Engineer: Which surface does this antibody Fv cover on its target, LYR motif-containing protein 2 from land plants?

The target sequence is: MDLQGFLLRARVLKLYRQALRAARKAPHDSRAELKQVIRQEMETNRDCKDRQKIRFLISEGTERLKGLTEMLGMQGHC

The starting design is: VH: QVQLQESGPGLVKPSQTLSLTCTVSGYSSYLLVEWNWIRQHPGKGLEWIGYIKYFGITNYNPSLKSRVTISRDTSKNQFSLKLSSVTAADTAVYYCARRLFMLDYWGQGTLVTVSS VL: DVVMTQSPLSLPVTLGQPASISCRSSQSLDRGDGFSALEWFQQRPGQSPRLLIYGSYLRASGVPDRFSGSGSGTDFTLKISRVEAEDVGVYYCYQGFSGTHTFGQGTKLEIK

The predicted pose of the binder on its target:
Amino acid sequence: MDLQGFLLRARVLKLYRQALRAARKAPHDSRAELKQVIRQEMETNRDCKDRQKIRFLISEGTERLKGLTEMLGMQGHC
Amino acid sequence: QVQLQESGPGLVKPSQTLSLTCTVSGYSSYLLVEWNWIRQHPGKGLEWIGYIKYFGITNYNPSLKSRVTISRDTSKNQFSLKLSSVTAADTAVYYCARRLFMLDYWGQGTLVTVSS
Amino acid sequence: DVVMTQSPLSLPVTLGQPASISCRSSQSLDRGDGFSALEWFQQRPGQSPRLLIYGSYLRASGVPDRFSGSGSGTDFTLKISRVEAEDVGVYYCYQGFSGTHTFGQGTKLEIK
Repeated sequence: MDLQGFLLRARVLKLYRQALRAARKAPHDSRAELKQVIRQEMETNRDCKDRQKIRFLISEGTERLKGLTEMLGMQGHC
Repeated sequence: QVQLQESGPGLVKPSQTLSLTCTVSGYSSYLLVEWNWIRQHPGKGLEWIGYIKYFGITNYNPSLKSRVTISRDTSKNQFSLKLSSVTAADTAVYYCARRLFMLDYWGQGTLVTVSS
Repeated sequence: DVVMTQSPLSLPVTLGQPASISCRSSQSLDRGDGFSALEWFQQRPGQSPRLLIYGSYLRASGVPDRFSGSGSGTDFTLKISRVEAEDVGVYYCYQGFSGTHTFGQGTKLEIK
């Protein structure tokens, strides 16, 4: 595994951990669904080998998670 | 694989409400996905109508916003379009489409004709 | 609203020859991460639109490598290196970066 591939895998794991933390802030009745959704998206994309596509997905996922986290914080579900 | 299918009446009278449902199969992420409606007038290009996403958040094309409602029923894996006060100008093929990170899945489209 | 302007609107091409379609946006589509929020779609006669390119240059799954996208900021190009009969249809650029999502007018590619 080259350095670029290692750094991309580390960023994917960081994003996944951040998504799981955000899921714990979701309303009780949404938490199980949110966690399942996040895991399914990570499983669907884990086999992608194109580094530019992976970079795109990480960047998109990060922005989407920021928006979701802000919305969950406004609902006061911590 | 994710599949989308539009359904609803193919003929609607002027001033009535156009109502369409998109049924989603092959289970997909609900919370990060924008569920879109897009239409195409006969012989013309594509026009984005709007989307719905997590917690019922919607975003509508300003030119249609006063007449558009998009809603979601997660228990049935469906989302719907209502367009009120239709005229002949609303005759088009209506598509539903999924945007997780890009518009990667589209329905086959359904023609809705607005005619007396 | 971000206006998306395509040229040409009609593109007759000889089989086996290259084709090039331009798309310009009224505002920058730069995302700040090295990608542009620009997608290209193909609509074959009688079919739904199909995603070809996202992030201005990333090919969607199953799209032949004769299709390529390029550009950044406000100027974007879709190229087909060698046009095949199955490439007949209308091509659209699209942005979903901010506010209203908008499509270009479409470019009709025909075999002459």

Analyst: It covers a mostly helical face that mixes hydrophobic and charged side chains. The structures are computed, as is the direction of every change in binding, and no measurement confirms them. Numbering is sequential along each chain. HC and LC mark the antibody's heavy and light chains, and unmarked residues belong to the target.

Engineer: What does HC Ser29Thr + Glu34Asp do? The serine grazes target Val37, and the glutamate lies against Arg64 in a salt bridge.

Analyst: The variant is expected to be a stronger binder and becomes the current lead. HC Asp34 keeps the salt bridge, while HC Thr29 has no steady contact. Nearby, HC Ser28 gains a hydrogen bond to Glu33, and HC Tyr30 meets Ser30. The loop may settle better, but neither mutation can be credited alone.

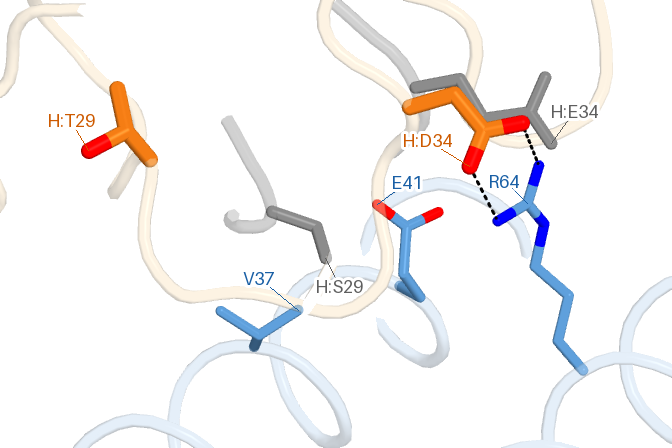
HC Ser29Thr + Glu34Asp near Val37, Glu41 and Arg64, with old side chains gray, new ones orange and target residues blue. Each close-up shows one of several predicted models, with close polar atoms joined by dashes; the text counts only contacts that most of the models share.

Engineer: How about HC Phe101Trp + LC Tyr57Gln + LC Leu58Tyr? The phenylalanine touches target Leu57 and Glu60, the tyrosine hydrogen-bonds to Gln52, and the leucine rests on Gln52, Lys53 and Phe56.

Analyst: Together they are predicted to be very harmful. No reliable pose emerges, so there are no new contacts to read. The larger rings may crowd the interface, though that is only an inference.

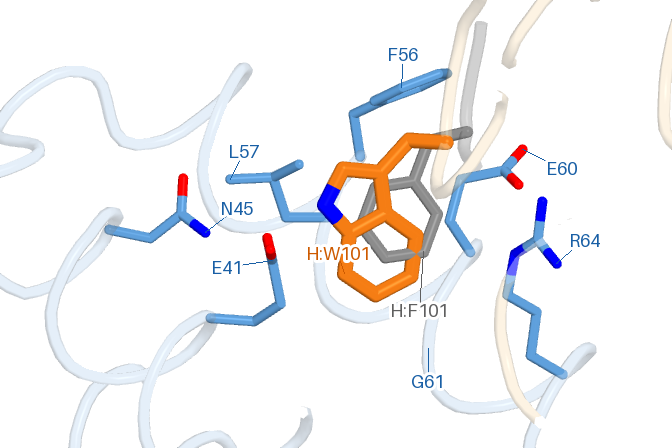
HC Phe101Trp with target Phe56, Leu57, Glu60 and Arg64.

Engineer: And LC Phe35Glu, where the ring lies against target Arg55 and Phe56?

Analyst: That is predicted to destabilize the complex. The glutamate still reaches both residues and adds Ser59, but forms no salt bridge with Arg55. An aromatic face probably suits this patch better than a carboxylate, which is costly to shield from water.

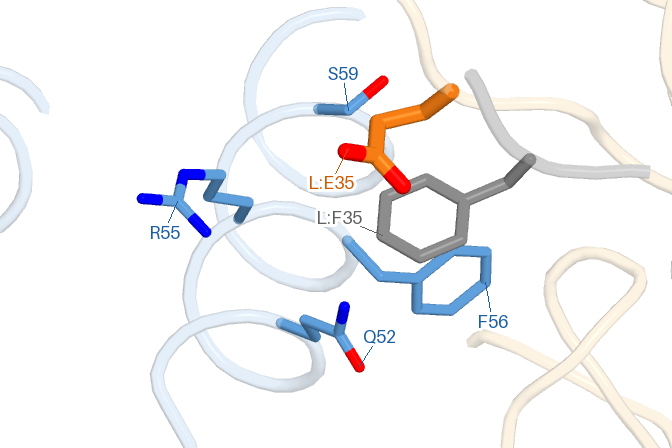
LC Phe35Glu with target Arg55, Phe56 and Ser59.

Engineer: Take LC Tyr57Thr + Arg59His. The tyrosine hydrogen-bonds to target Gln52, and the arginine's backbone to Lys53.

Analyst: The pair is predicted to be harmless, with no gain, so the current lead stays. The threonine lets go of Gln52, which LC Phe35 now touches. The histidine keeps the Lys53 bond, plausibly because a backbone bond needs no particular side chain.

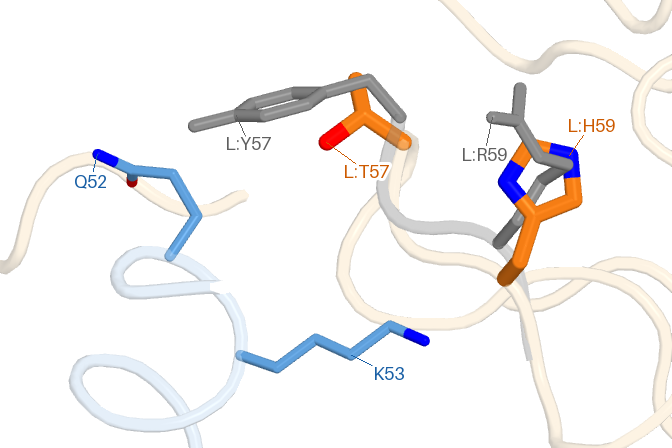
LC Tyr57Thr + Arg59His beside target Gln52 and Lys53.

Engineer: What about HC Trp35Leu + LC Tyr57Ser? The tryptophan has no steady target contact, and the tyrosine is that same partner of Gln52.

Analyst: Predicted binding is essentially unchanged, and neither mutation is kept. Neither new residue holds the target, and LC Phe35 again picks up Gln52. The tyrosine's hydrogen bond therefore looks dispensable.

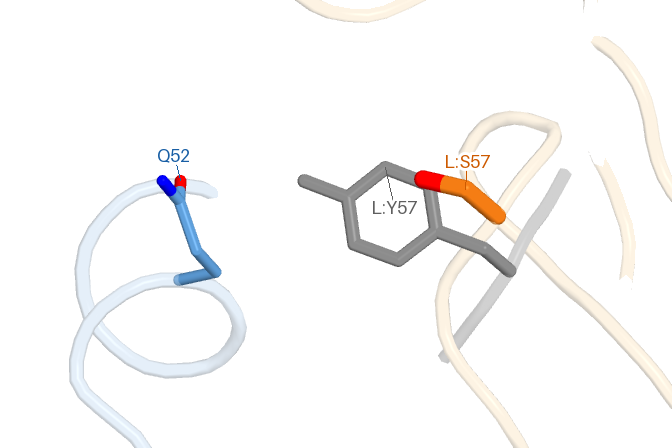
LC Tyr57Ser beside target Gln52.

Engineer: LC Tyr54 is a framework residue touching target Phe56. How does LC Tyr54Ile fare?

Analyst: It is expected to give a weaker binder. Isoleucine still touches Phe56, and HC Phe101 adds Gly61, so the contacts alone do not explain the loss. Perhaps the branched side chain fits Phe56 less well than tyrosine does.

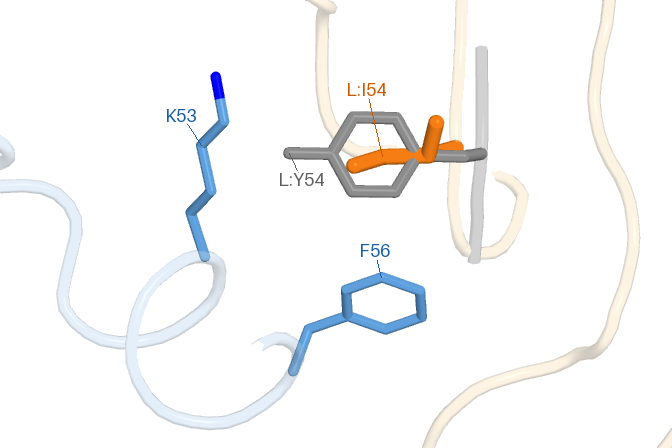
LC Tyr54Ile with target Lys53 and Phe56.

Engineer: What happens with LC Asp33Asn? The aspartate sits against target Ser59 and hydrogen-bonds to it.

Analyst: This mutation is predicted to stabilize the complex and joins the current lead. Asparagine keeps the Ser59 bond and makes a backbone hydrogen bond to Arg55. HC Phe101 gains Phe56 and Gly61, although LC Arg31 loses some contacts. A neutral amide probably helps by preserving hydrogen bonding without placing a negative charge near Glu60.

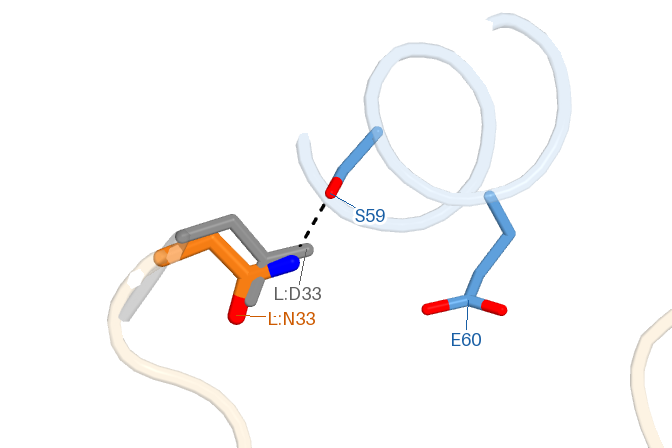
LC Asp33Asn with target Ser59 and Glu60.

Engineer: Consider HC Phe55Thr + Ile57Thr + Thr58Ile. The phenylalanine covers target Met71 and Leu72, the isoleucine touches Met71, and the threonine has no steady partner.

Analyst: The combination is predicted to be helpful, and all three are carried forward. Of the new residues, only HC Thr55 touches the target, at Met71. Elsewhere, HC Thr29 gains Glu33 and Leu34, and HC Tyr27 trades Val37 and Glu41 for Gln36. Less bulk near Met71 may let the heavy chain reseat, but no single mutation is isolated.

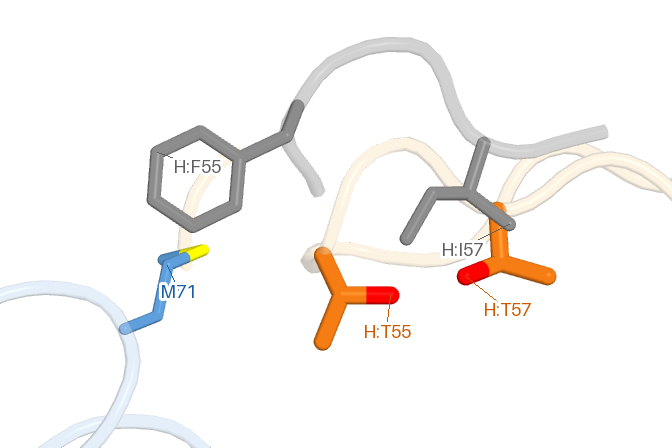
HC Phe55Thr + Ile57Thr near target Met71, with the old binder laid onto the new pose.

Engineer: What of HC Leu31Phe + HC Leu100Tyr + LC Gly55Lys? HC Leu31 touches target Leu34, HC Leu100 meets Glu41 and bonds through its backbone to Arg64, and the glycine skims Phe56.

Analyst: A much weaker binder is expected, and the model cannot place it with confidence. Every mutation adds bulk, so crowding is plausible, but the culprit is unknown.

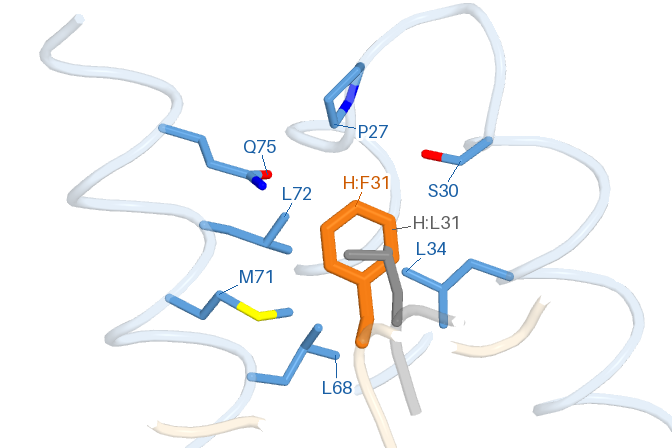
HC Leu31Phe among target Leu34, Leu68, Met71 and Leu72.

Engineer: And LC Phe35Pro + Leu58Ile? The ring contacts target Arg55 and Phe56, and the leucine spans Gln52, Lys53 and Phe56.

Analyst: These are predicted to destabilize the complex severely. Proline touches Gln52 and Phe56 but misses Arg55, isoleucine gives up Gln52, and LC Asn33 loses its bond to Ser59. Proline may distort the loop as well as remove the aromatic face, though the isoleucine could contribute too.

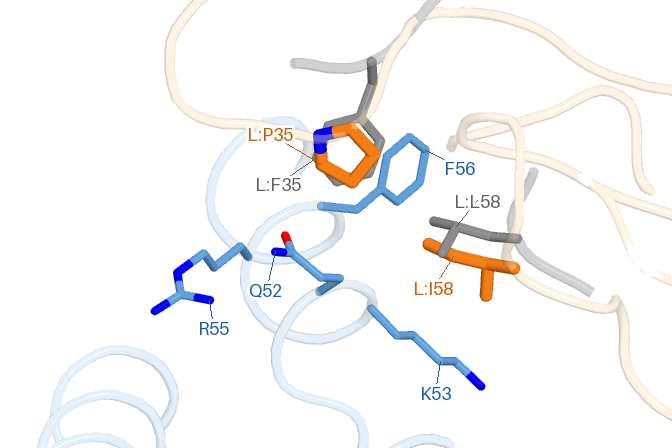
LC Phe35Pro + Leu58Ile with target Gln52, Lys53, Arg55 and Phe56.

Engineer: HC Tyr54 lies along target Arg64, Gly67 and Leu68 and hydrogen-bonds to the Arg64 backbone. What does HC Tyr54Leu do?

Analyst: It is predicted to be harmful. Leucine touches Met71 instead, and the hydrogen bond disappears. Tyrosine likely fits because its flat ring can lie over the space a glycine leaves on the helix, while its hydroxyl reaches the backbone.

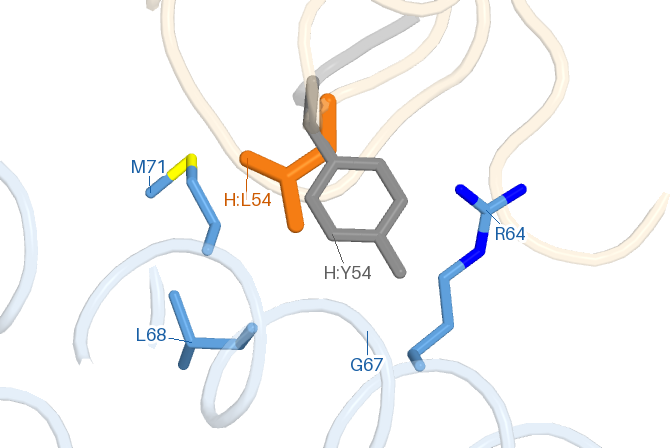
HC Tyr54Leu with target Arg64, Gly67, Leu68 and Met71.

Engineer: How about HC Leu32Asn + LC Tyr54Phe? The leucine contacts target Leu34 and Arg64, with a backbone bond to the latter, and the tyrosine touches Phe56.

Analyst: This variant is expected to be a far weaker binder. Asparagine hydrogen-bonds to Arg64 and touches Gly67 but abandons Leu34, while the phenylalanine meets Lys53 and Phe56. HC Lys53 also comes close to the like-charged Arg64. Lost hydrophobic contact and repulsion are plausible causes, but the missing tyrosine hydroxyl may matter as well.

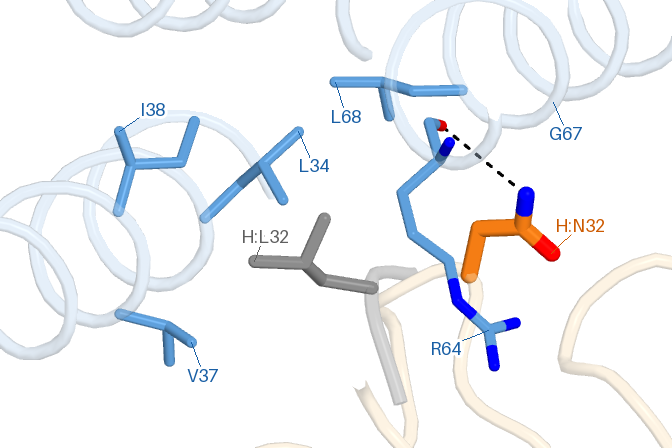
HC Leu32Asn with target Leu34, Arg64 and Gly67.

Engineer: What follows from HC Tyr30Arg + Leu32Phe? The tyrosine rests on target Ser30 and hydrogen-bonds to it, and the leucine again starts against Leu34 and Arg64.

Analyst: The prediction is a sharply destabilized complex. Arginine only brushes Asp29, Ser30 and Glu33. Phenylalanine reaches Leu34, Val37, Ile38 and Leu68, yet HC Tyr27 and HC Thr29 lose contacts. The bigger ring may displace the loop, or the lost Ser30 bond may be responsible.

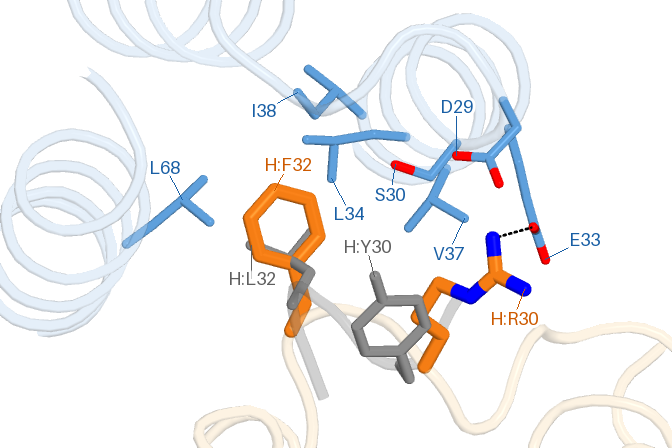
HC Tyr30Arg + Leu32Phe with target Ser30, Glu33, Leu34, Val37 and Ile38.

Engineer: Take HC Phe101Tyr + LC Tyr54Arg. The phenylalanine nestles among target Phe56, Leu57, Glu60, Gly61 and Arg64, and the tyrosine adjoins Phe56.

Analyst: They are predicted to do great harm, leaving no trustworthy pose. A hydroxyl might not fit that snug site, and an arginine might suit Phe56 poorly, but the effects cannot be separated.

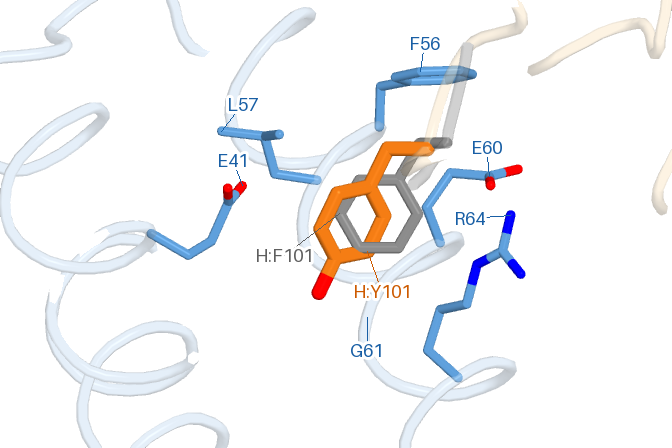
HC Phe101Tyr with target Phe56, Leu57, Glu60, Gly61 and Arg64.

Engineer: And LC Arg31Lys, where the arginine forms a salt bridge with target Glu60?

Analyst: The swap is predicted to be harmless but no improvement, so arginine stays. Lysine keeps the salt bridge, while LC Asn33 sits less closely against Ser59. Positive charge seems to matter more here than the group carrying it.

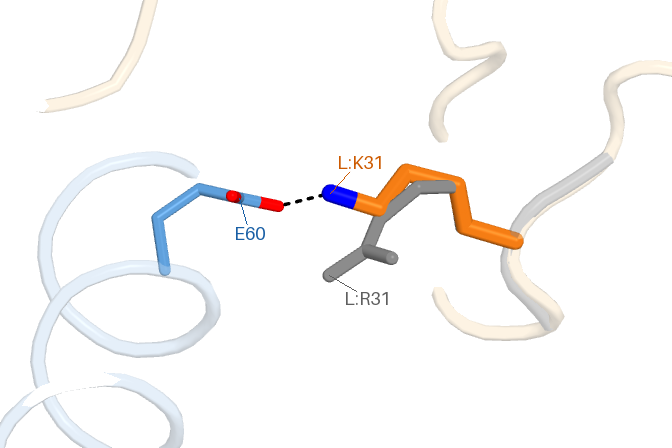
LC Arg31Lys beside target Glu60.

Engineer: What about HC Thr29Ser + Val33Asp? The threonine now touches target Glu33, Leu34 and Val37, and the valine only grazes Arg64.

Analyst: A stronger binder is expected, and it becomes the current lead. The restored serine keeps just Leu34, and HC Leu32 shifts its side-chain contact from Arg64 to Val37. The aspartate hardly meets Arg64, so the contacts offer no clear explanation. Longer-range attraction to that arginine is possible, but neither mutation is isolated.

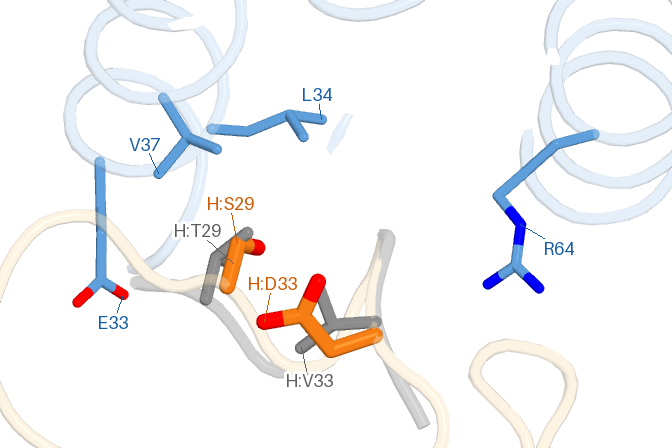
HC Thr29Ser + Val33Asp with target Glu33, Leu34, Val37 and Arg64.

Engineer: How does HC Ser29Gln fare, given that the serine touches target Leu34?

Analyst: It is predicted to be very harmful. Glutamine leaves Leu34, contacts Val37 and hydrogen-bonds to Glu41. Since serine and threonine both appear in leads, the longer side chain probably disturbs the loop's seating by more than the new bond repays.

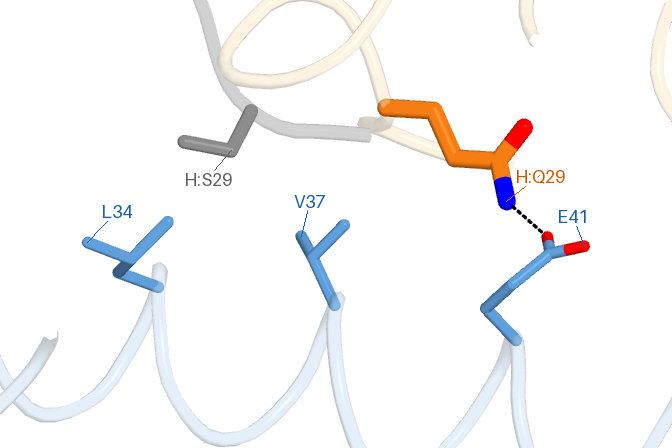
HC Ser29Gln with target Leu34, Val37 and Glu41.

Engineer: Which design comes out best overall?

Analyst: The current lead does, carrying HC Val33Asp + Glu34Asp + Phe55Thr + Ile57Thr + Thr58Ile and LC Asp33Asn. It is expected to be a much stronger binder than the start, and its interface is modelled with confidence.

Its sequence is: VH: QVQLQESGPGLVKPSQTLSLTCTVSGYSSYLLDDWNWIRQHPGKGLEWIGYIKYTGTINYNPSLKSRVTISRDTSKNQFSLKLSSVTAADTAVYYCARRLFMLDYWGQGTLVTVSS VL: DVVMTQSPLSLPVTLGQPASISCRSSQSLDRGNGFSALEWFQQRPGQSPRLLIYGSYLRASGVPDRFSGSGSGTDFTLKISRVEAEDVGVYYCYQGFSGTHTFGQGTKLEIK

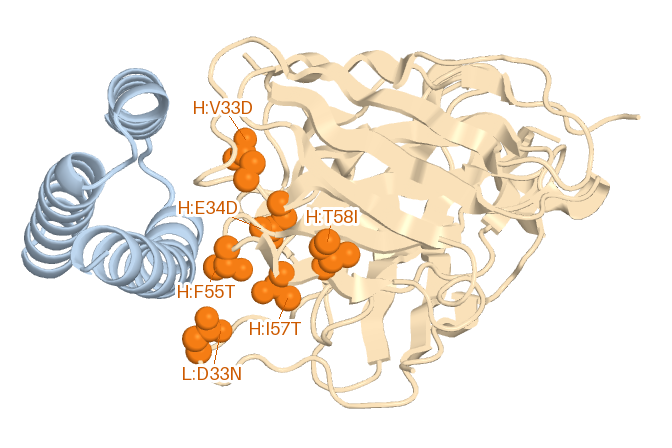
The whole final complex, with the target pale blue, the binder pale orange and side chains that differ from the start as orange spheres.

Engineer: So what does this target want from a binder?

Analyst: The predictions favor surrounding target Phe56 with aromatic and hydrophobic side chains: HC Phe101 and Met102, and LC Phe35, Tyr54 and Leu58. Target Arg64 takes a salt bridge from HC Asp34, backbone bonds from HC Leu32 and Leu100, and the ring and hydroxyl of HC Tyr54. Around target Leu34, they favor leucines at HC 31 and 32 and a small residue at HC 29, with HC Tyr30 bonding to Ser30. Near target Glu60, they favor a positive charge at LC 31 and a neutral amide at LC 33. LC 57 and 59 look tolerant, and large hydrophobic residues at HC 55 and 57 appear unnecessary.

The predictions disfavor glutamate at LC 35, glutamine at HC 29, and aliphatic replacements for either chain's Tyr54. Enlarging the hydrophobic residues already in contact also looks risky, although that evidence comes only from combined mutations.